The binder covers a patch of the DUF7480 domain-containing protein from Yersiniaceae where a loop carrying a tryptophan lies beside strands rich in arginine and lysine. The loop offers mostly nonpolar surface, while the strands offer charges and backbone hydrogen bonds.

Target sequence: MKAIILMFIFMLSGCLGDRIPWDIAEVKQSNGAVCIYSSEIGENFVFERLKIQKTGESKEFIANFTDKIYAKNRCLPMMDYQFVTNGEYNISFSVIDTYSGKRKVYAARFLDK

Starting minibinder, 67 residues: EPNPSFEEKFRYLRRLLLRIFRKMRAKGASKAQIREFIRLYRAWRRAKDKQALNEIYYHSDKLYDSI

Predicted structure:
């Protein structure tokens, strides 16, 4: 009984679903291209960090942006990542305000068509 | 769907910090990584808004990947 309760407590703390609880980015797909963006991003924010994970795989693609690329009205640059047709992906990225240093973090999930 | 609440982000970060702790125990960690973990745990306990949670997430994610 007590050992089972302890195991149950560990189980309750162990599993987080696929959803990352970040602000939601929009996804548009057209002519085999994917654009991930958010209309909420202000003028002085630049892209900072990108993670891409194909659903079902443990390996993550990680990229840090070294050039200033302003994020307002711009699709997230995919850093030459090759999406596989019918693959499902979890993407997260951060943007940082060049004046205040304030960060925002976004996530999106999509199926590559 | 609405953006996640402060409470949802707060709970997720608690679980992320636990995963970092477990990874450090399993793989070992440098003194600098341990100091960063303690800093992030303290910041998480004191977080009062979503902006603080965004900062904690950014650094927690980088720490996790570095281990």
């Amino acid at each position: 009984m007590k050992a089972i309760i302890l195991m149950f407590i560990f189980m309750l703390s162990g599993c987080l679903g696929d959803r990352i609880p970040w602000d939601i980015a929009e996804v548009k797909q057209s002519n085999g291209a994917v654009c991930i963006y958010s209309s909420e991003i202000g003028e002085n924010f630049v892209f900072e960090r990108l993670k891409i994970q194909k659903t079902g795989e443990s390996k993550e693609f990680i990229a840090n942006f070294t050039d200033k690329i302003y994020a307002k009205n711009r699709c997230l640059p995919m850093m030459d990542y090759q999406f596989v047709t019918n693959g499902e992906y979890n993407i997260s990225f951060s943007v940082i305000d060049t004046y205040s240093g304030k960060r925002k973090v976004y996530a999106a999930r999509f199926l590559d068509k | 769907e609405p953006n996640p609440s402060f409470e949802e982000k707060f709970r997720y970060l608690r679980r992320l910090l636990l995963r970092i702790f477990r990874k450090m125990r399993a793989k070992g960690a440098s003194k600098a990584q341990i100091r960063e973990f303690i800093r992030l745990y303290r910041a998480w306990r004191r977080a009062k808004d979503k902006q603080a949670l965004n900062e904690i997430y950014y650094h927690s994610d980088k720490l996790y990947d570095s281990i």

The binder's N-terminal loop and helix 1 meet the target loop from Ile20 to Ile24, gathering around Trp22. Helix 3 lies against the target strands bearing Arg49, Lys51 and Arg103. All structures and binding changes here are computed, and none has been checked by experiment. Each variant is built from, and compared with, the best design so far, called the incumbent.

The first variant combines E8V, Y12R and D61L. In helix 1, Glu8 grazes target Pro21 and Tyr12 rests against target Ile20, Pro21 and Trp22; in helix 3, Asp61 forms salt bridges with target Arg49 and Lys51. Predicted affinity falls sharply, and no reliable complex emerges. Losing both aromatic packing and charge pairing is a plausible cause, though the swaps cannot be judged separately.

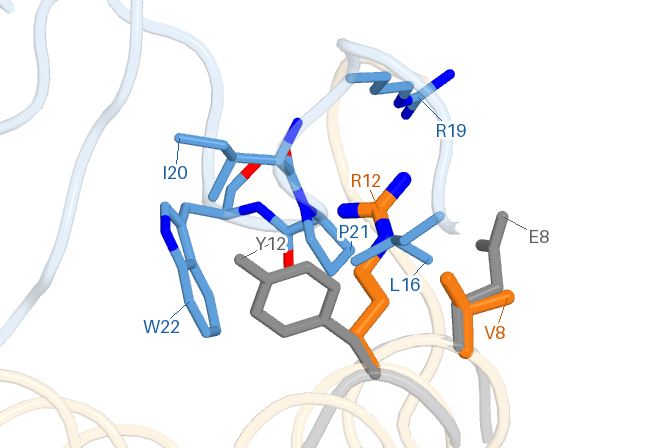
Y12R and E8V overlaid on the earlier pose near target Ile20, Pro21 and Trp22, with old side chains gray, new ones orange and target residues blue. In every panel, a dashed line is a polar contact in that particular model; the discussion ignores those that don't recur across predictions.

Next come E55D and K62N in helix 3, where Glu55 makes a salt bridge and a backbone hydrogen bond with target Arg103, and Lys62 leans on target Arg49. Predicted binding is essentially unchanged, so the starting design stays. The shorter Asp55 keeps only the salt bridge, while Asn62 hydrogen-bonds to target Arg49; a small loss and a small gain may cancel.

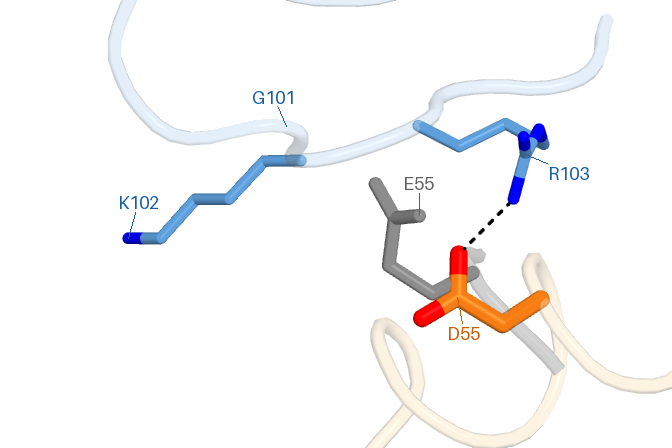
E55D beside target Gly101, Lys102 and Arg103.

E1S and L53A shorten two side chains. Glu1, at the binder's tip, touches target Ile24, while Leu53 in helix 3 has no lasting contact with the target. Computed binding goes up, and this variant becomes the incumbent. Neither new residue holds a steady contact, so the interface does not explain the gain.

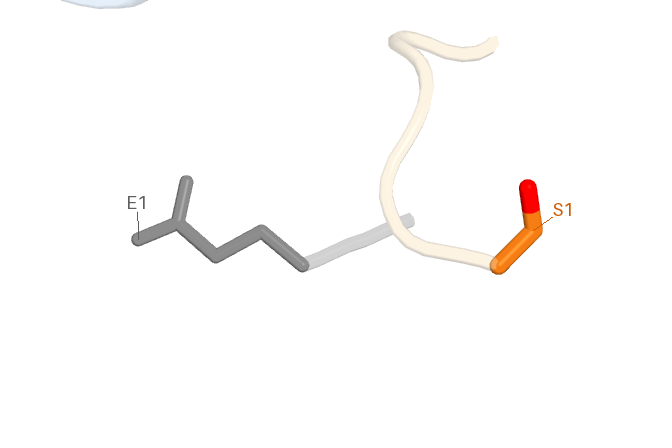
E1S, with the old binder overlaid on the new pose and no target residue near enough to draw.

E55D, D61E and K62D all alter helix 3, where Glu55 pairs with target Arg103, Asp61 pairs with target Arg49 and Lys51, and Lys62 lies against that same Arg49. The variant is expected to be a much weaker binder and cannot be placed with confidence. Adding negative charge opposite a basic surface is apparently not enough; side-chain length may matter too.

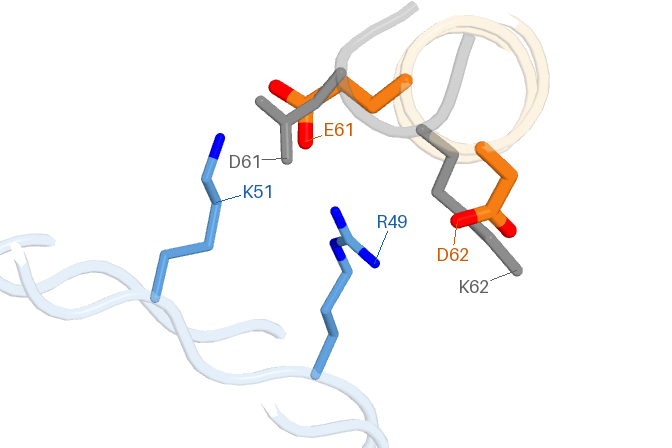
D61E and K62D overlaid on the earlier pose beside target Arg49 and Lys51.

Q51D and Y58Q act on the same helix. Binder Gln51 touches target Lys102, while Tyr58 hydrogen-bonds to target Glu48 and nestles among Glu48, Arg49 and Arg103. Predicted binding is greatly reduced, with no dependable pose. Glutamine lacks the broad ring that tyrosine lays against those long side chains, which could explain the loss, although Q51D may contribute.

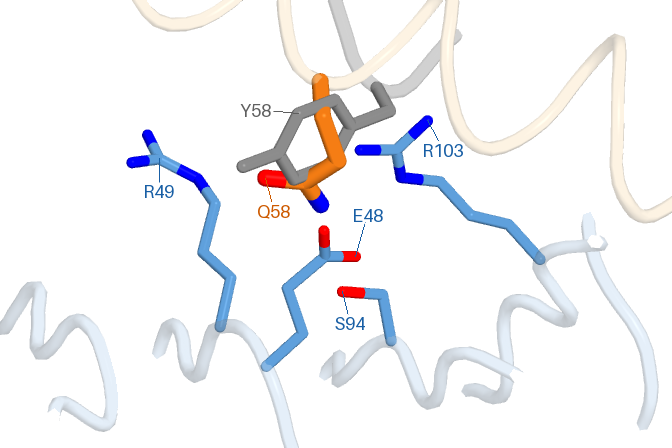
Y58Q overlaid on the earlier pose among target Glu48, Arg49 and Arg103.

E8H is a single swap in helix 1, where the incumbent's Glu8 only brushes target Arg19. Predicted affinity falls. His8 does settle against target Pro21, but that contact may be worth less than a loose attraction between the glutamate and the arginine.

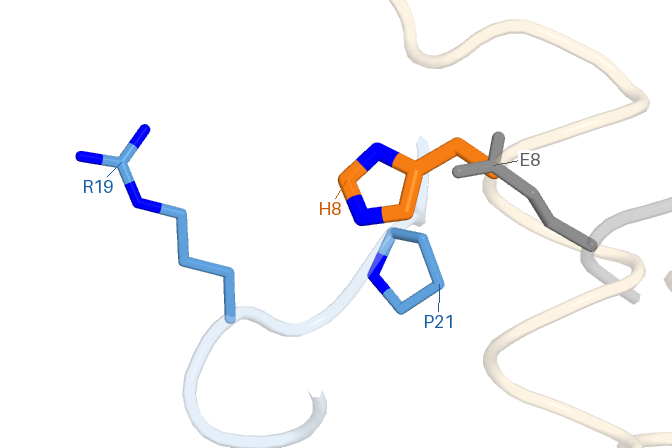
E8H near target Arg19 and Pro21.

Another variant joins L13R, A53S and D61N. Leu13 in helix 1 sits against target Trp22, Ala53 has no steady partner, and Asp61 bridges target Arg49 and Lys51. The combination is computed to be highly unfavorable, and no credible complex forms. It puts a charge into a nonpolar contact and removes one from a charged contact, and either could be costly.

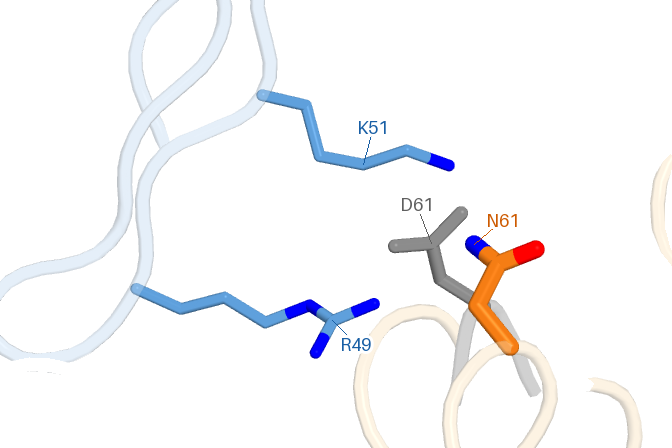
D61N overlaid on the earlier pose beside target Arg49 and Lys51.

Q51W, E55Q and Y58K change successive turns of helix 3. Gln51 touches target Lys102, Glu55 pairs with target Arg103, and Tyr58 lies among target Glu48, Arg49 and Arg103. Computed binding goes down steeply, leaving the binder's position uncertain. A lysine between target arginines would probably be repelled, but the other swaps cannot be cleared of blame.

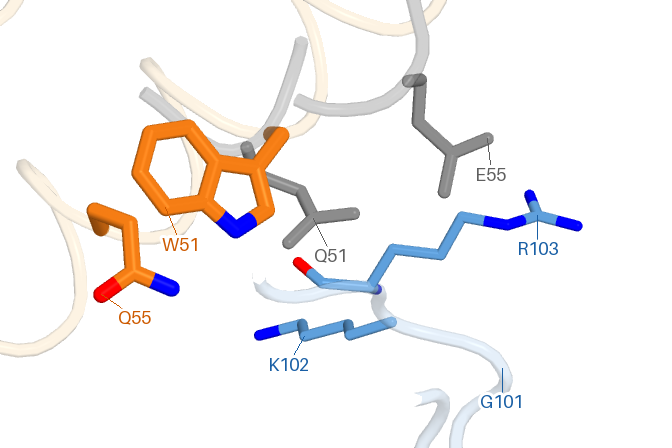
Q51W and E55Q overlaid on the earlier pose near target Gly101, Lys102 and Arg103.

N54F and Y58E replace that tyrosine along with Asn54, which hydrogen-bonds to the backbone of target Arg103 and touches target Val105. Predicted affinity falls a long way, again without a trustworthy pose. Neutral, positive and negative replacements for Tyr58 have now fared alike, suggesting that its ring matters, though each came with other swaps. Here Phe54 also cannot make the asparagine's hydrogen bond.

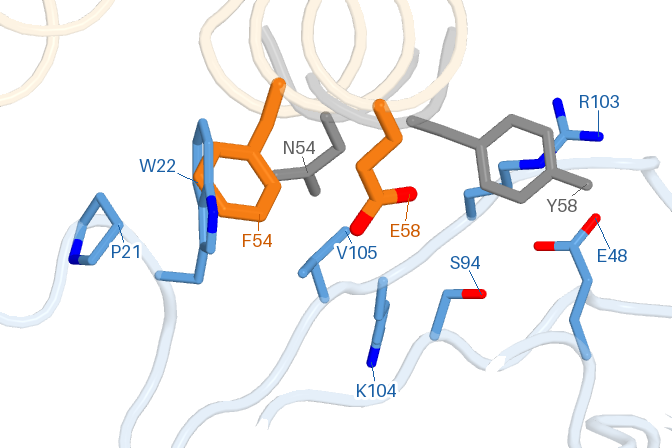
Y58E and N54F overlaid on the earlier pose near target Trp22, Glu48, Arg103 and Val105.

M24L and R25L in helix 1 arrive with E55Q. Binder Met24 and Arg25 have no steady target contact, and Glu55 forms its salt bridge with target Arg103. Predicted binding is improved, and all three swaps are carried forward. Gln55 hydrogen-bonds to target Arg103 and the backbone of target Gly101, and binder Arg22 now reaches target Met11, while the leucines remain off the interface. An amide can both donate and accept hydrogen bonds, which may suit this site, but the gain belongs to the set.

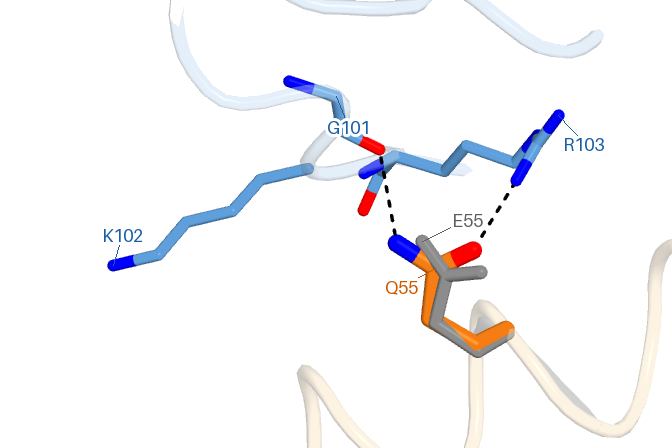
E55Q beside target Gly101, Lys102 and Arg103, with the old binder overlaid on the new pose.

P2V and P4I change the N-terminal loop, where Pro2 skims target Ile24 and Pro4 fits against target Pro21 and Trp22. This variant is expected to be a far weaker binder, and its placement is unreliable. Proline restricts the backbone and stacks well on aromatic rings, so the swaps may cost both shape and packing despite being nonpolar.

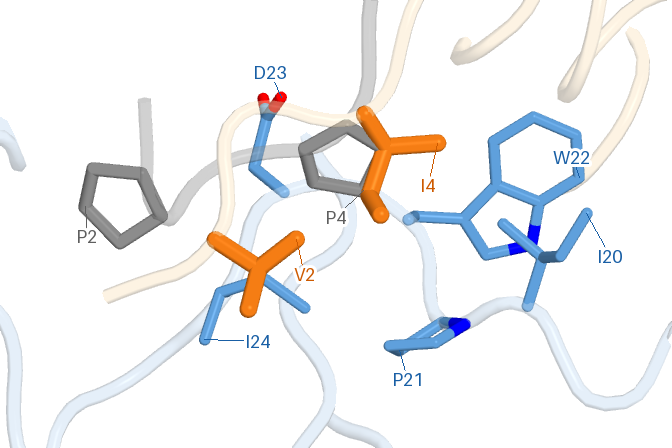
P4I and P2V near target Pro21, Trp22 and Ile24.

N54S comes with Q55E, a return to the original glutamate. Asn54 bonds to the backbone of target Arg103, and Gln55 bonds to target Gly101 and Arg103. Computed binding goes down. Glu55 regains its salt bridge, and binder Gln51 and Ala53 pick up contacts, but Ser54 only grazes its target neighbors and the Gly101 bond is gone. Serine may be too short for this site, though either swap could be responsible.

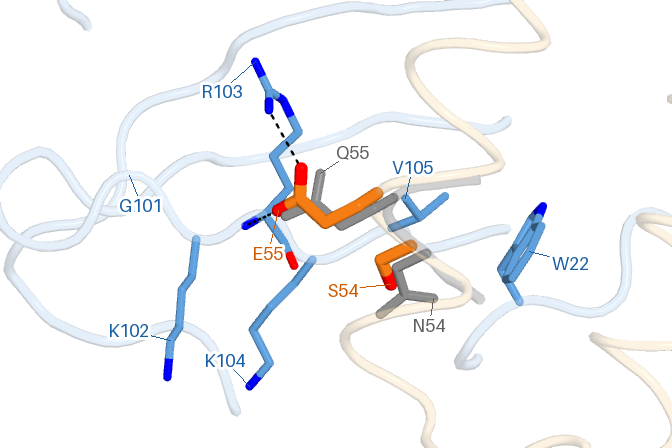
Q55E and N54S near target Trp22, Gly101, Arg103 and Val105.

K50D reverses a charge in helix 3, where Lys50 makes only glancing contact with target Asp23. Predicted affinity rises markedly, giving a new incumbent. Asp50 sits close to the like-charged target Asp23, so its own contact does not explain the result. Elsewhere, binder Asn54 gains a hydrogen bond to target Trp22, and binder Tyr12 and Tyr57 close onto target Ile20. The benefit may therefore be indirect, through better seating on the target loop.

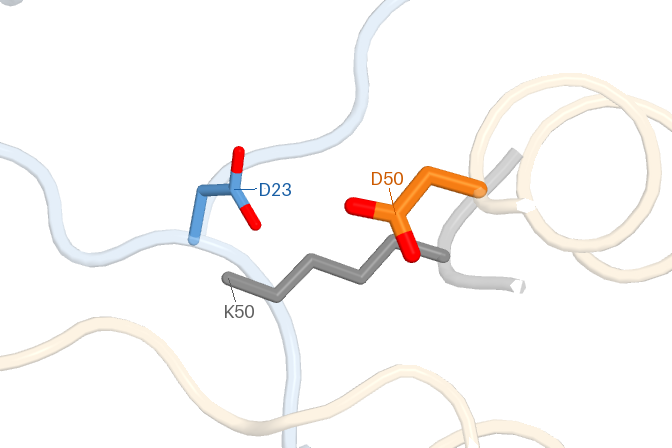
K50D beside target Asp23.

Y57V and Y58H replace adjacent tyrosines in helix 3. Tyr57 lies against target Ile20, Trp22 and Val105, and Tyr58 against target Glu48, Arg49 and Arg103. The pair is computed to be strongly unfavorable and yields no convincing complex. The smaller side chains probably cannot span the junction between the target's loop and strands.

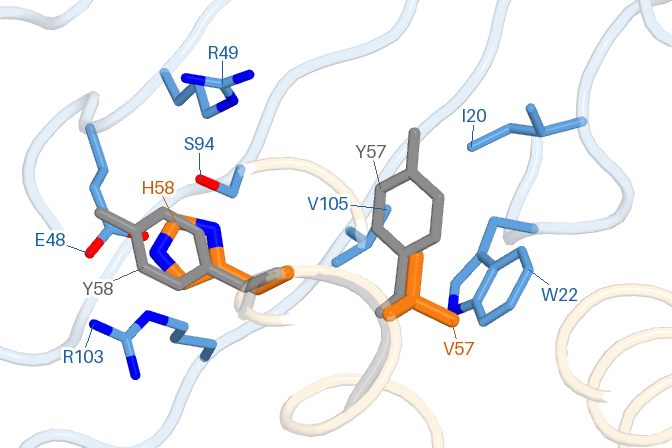
Y58H and Y57V overlaid on the earlier pose near target Ile20, Trp22, Glu48 and Arg103.

A53I and N54D sit a turn earlier. Ala53 just reaches target Trp22, while Asn54 hydrogen-bonds to that tryptophan and to the backbone of target Arg103. Predicted binding is much reduced. Ile53 now presses on target Trp22, Asp54 switches to a salt bridge with target Lys104 and a bond to the Val105 backbone, and binder Tyr57 loses target Ile20. Aspartate lacks asparagine's donor group and isoleucine adds bulk, so either may disturb the fit.

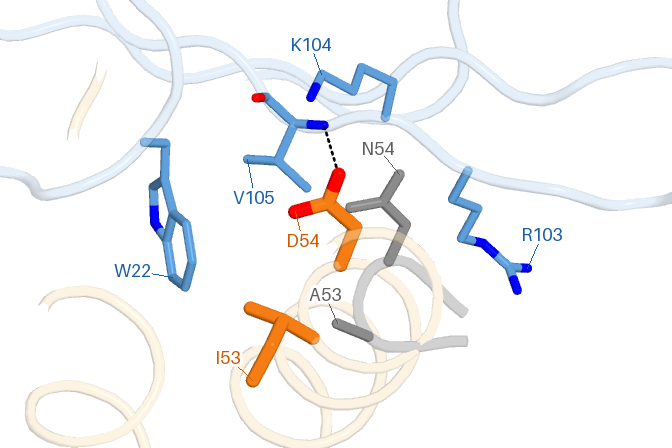
N54D and A53I near target Trp22, Arg103, Lys104 and Val105.

N3R alters the N-terminal loop, where Asn3 rests on target Asp23 and hydrogen-bonds to the backbone of target Ile24. Predicted affinity falls heavily. Arg3 forms salt bridges with target Asp23 and Glu40, but the backbone bond disappears, as does the bridge from binder Lys9 to Asp23. The arginine seems to displace an existing partner while giving up a precise, short-range contact.

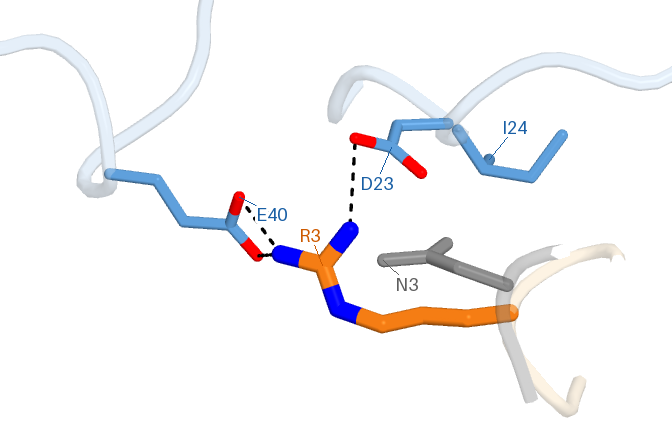
N3R near target Asp23, Ile24 and Glu40.

R15F and R19L in helix 1 accompany Y58F. Binder Arg15 and Arg19 lightly touch target Ser13 and Cys15, respectively, and Tyr58 hydrogen-bonds to target Glu48. Computed binding goes down substantially, and the binder shifts. Phe15 meets target Leu16, Leu19 brushes target Gly17, Phe58 moves to target Ile24, and Gln55 loses its bond to target Gly101. The tyrosine hydroxyl may help hold the pose, or the new nonpolar residues may pull the binder elsewhere.

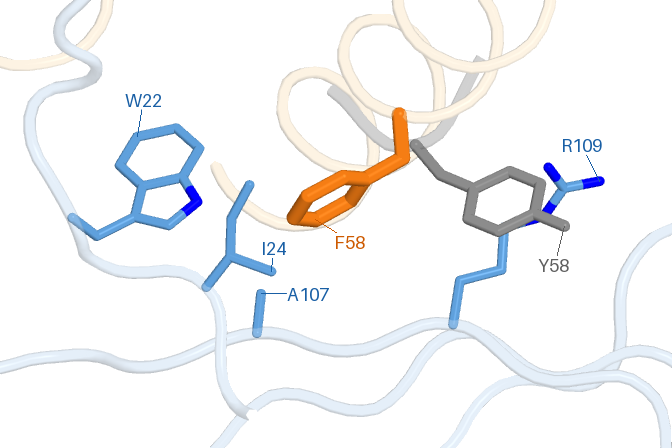
Y58F near target Trp22, Ile24, Ala107 and Arg109, with the old binder overlaid on the new pose.

The best design overall carries E1S, M24L, R25L, K50D, L53A and E55Q. It is expected to be a much stronger binder than the start, and its interface is modelled with confidence.

Final sequence: SPNPSFEEKFRYLRRLLLRIFRKLLAKGASKAQIREFIRLYRAWRRAKDDQAANQIYYHSDKLYDSI

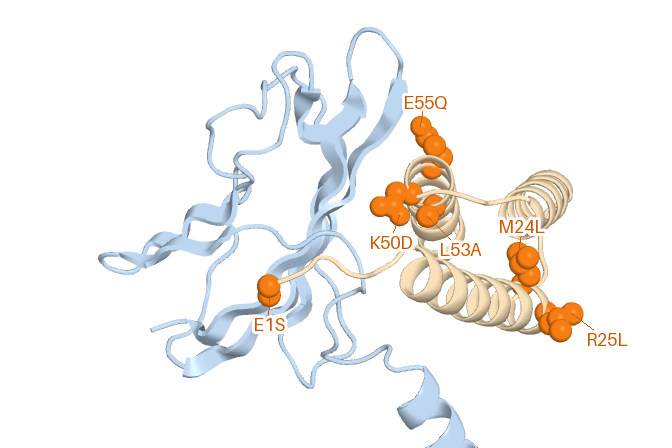
The final complex, with the target pale blue, the binder pale orange and side chains that differ from the start as orange spheres.

The predictions favor a binder that surrounds target Trp22 with nonpolar and aromatic side chains, here Pro4, Tyr12, Leu13 and Tyr57, while Lys9 pairs with target Asp23. They favor amides at binder positions 3, 54 and 55 that reach the target backbone, a tyrosine at 58 that offers both ring and hydroxyl, and aspartates facing target Arg49 and Lys51 at 61 and 65, although 65 is never varied. Aspartate at 50 is the one gain traced to a single swap, and it appears to act indirectly.

They disfavor designs that put charges in place of the packing residues, shrink the tyrosines, replace the loop prolines or trade the asparagines' hydrogen bonds for new salt bridges. Since many of these swaps come in groups, the overall pattern is firmer than the verdict on any one of them.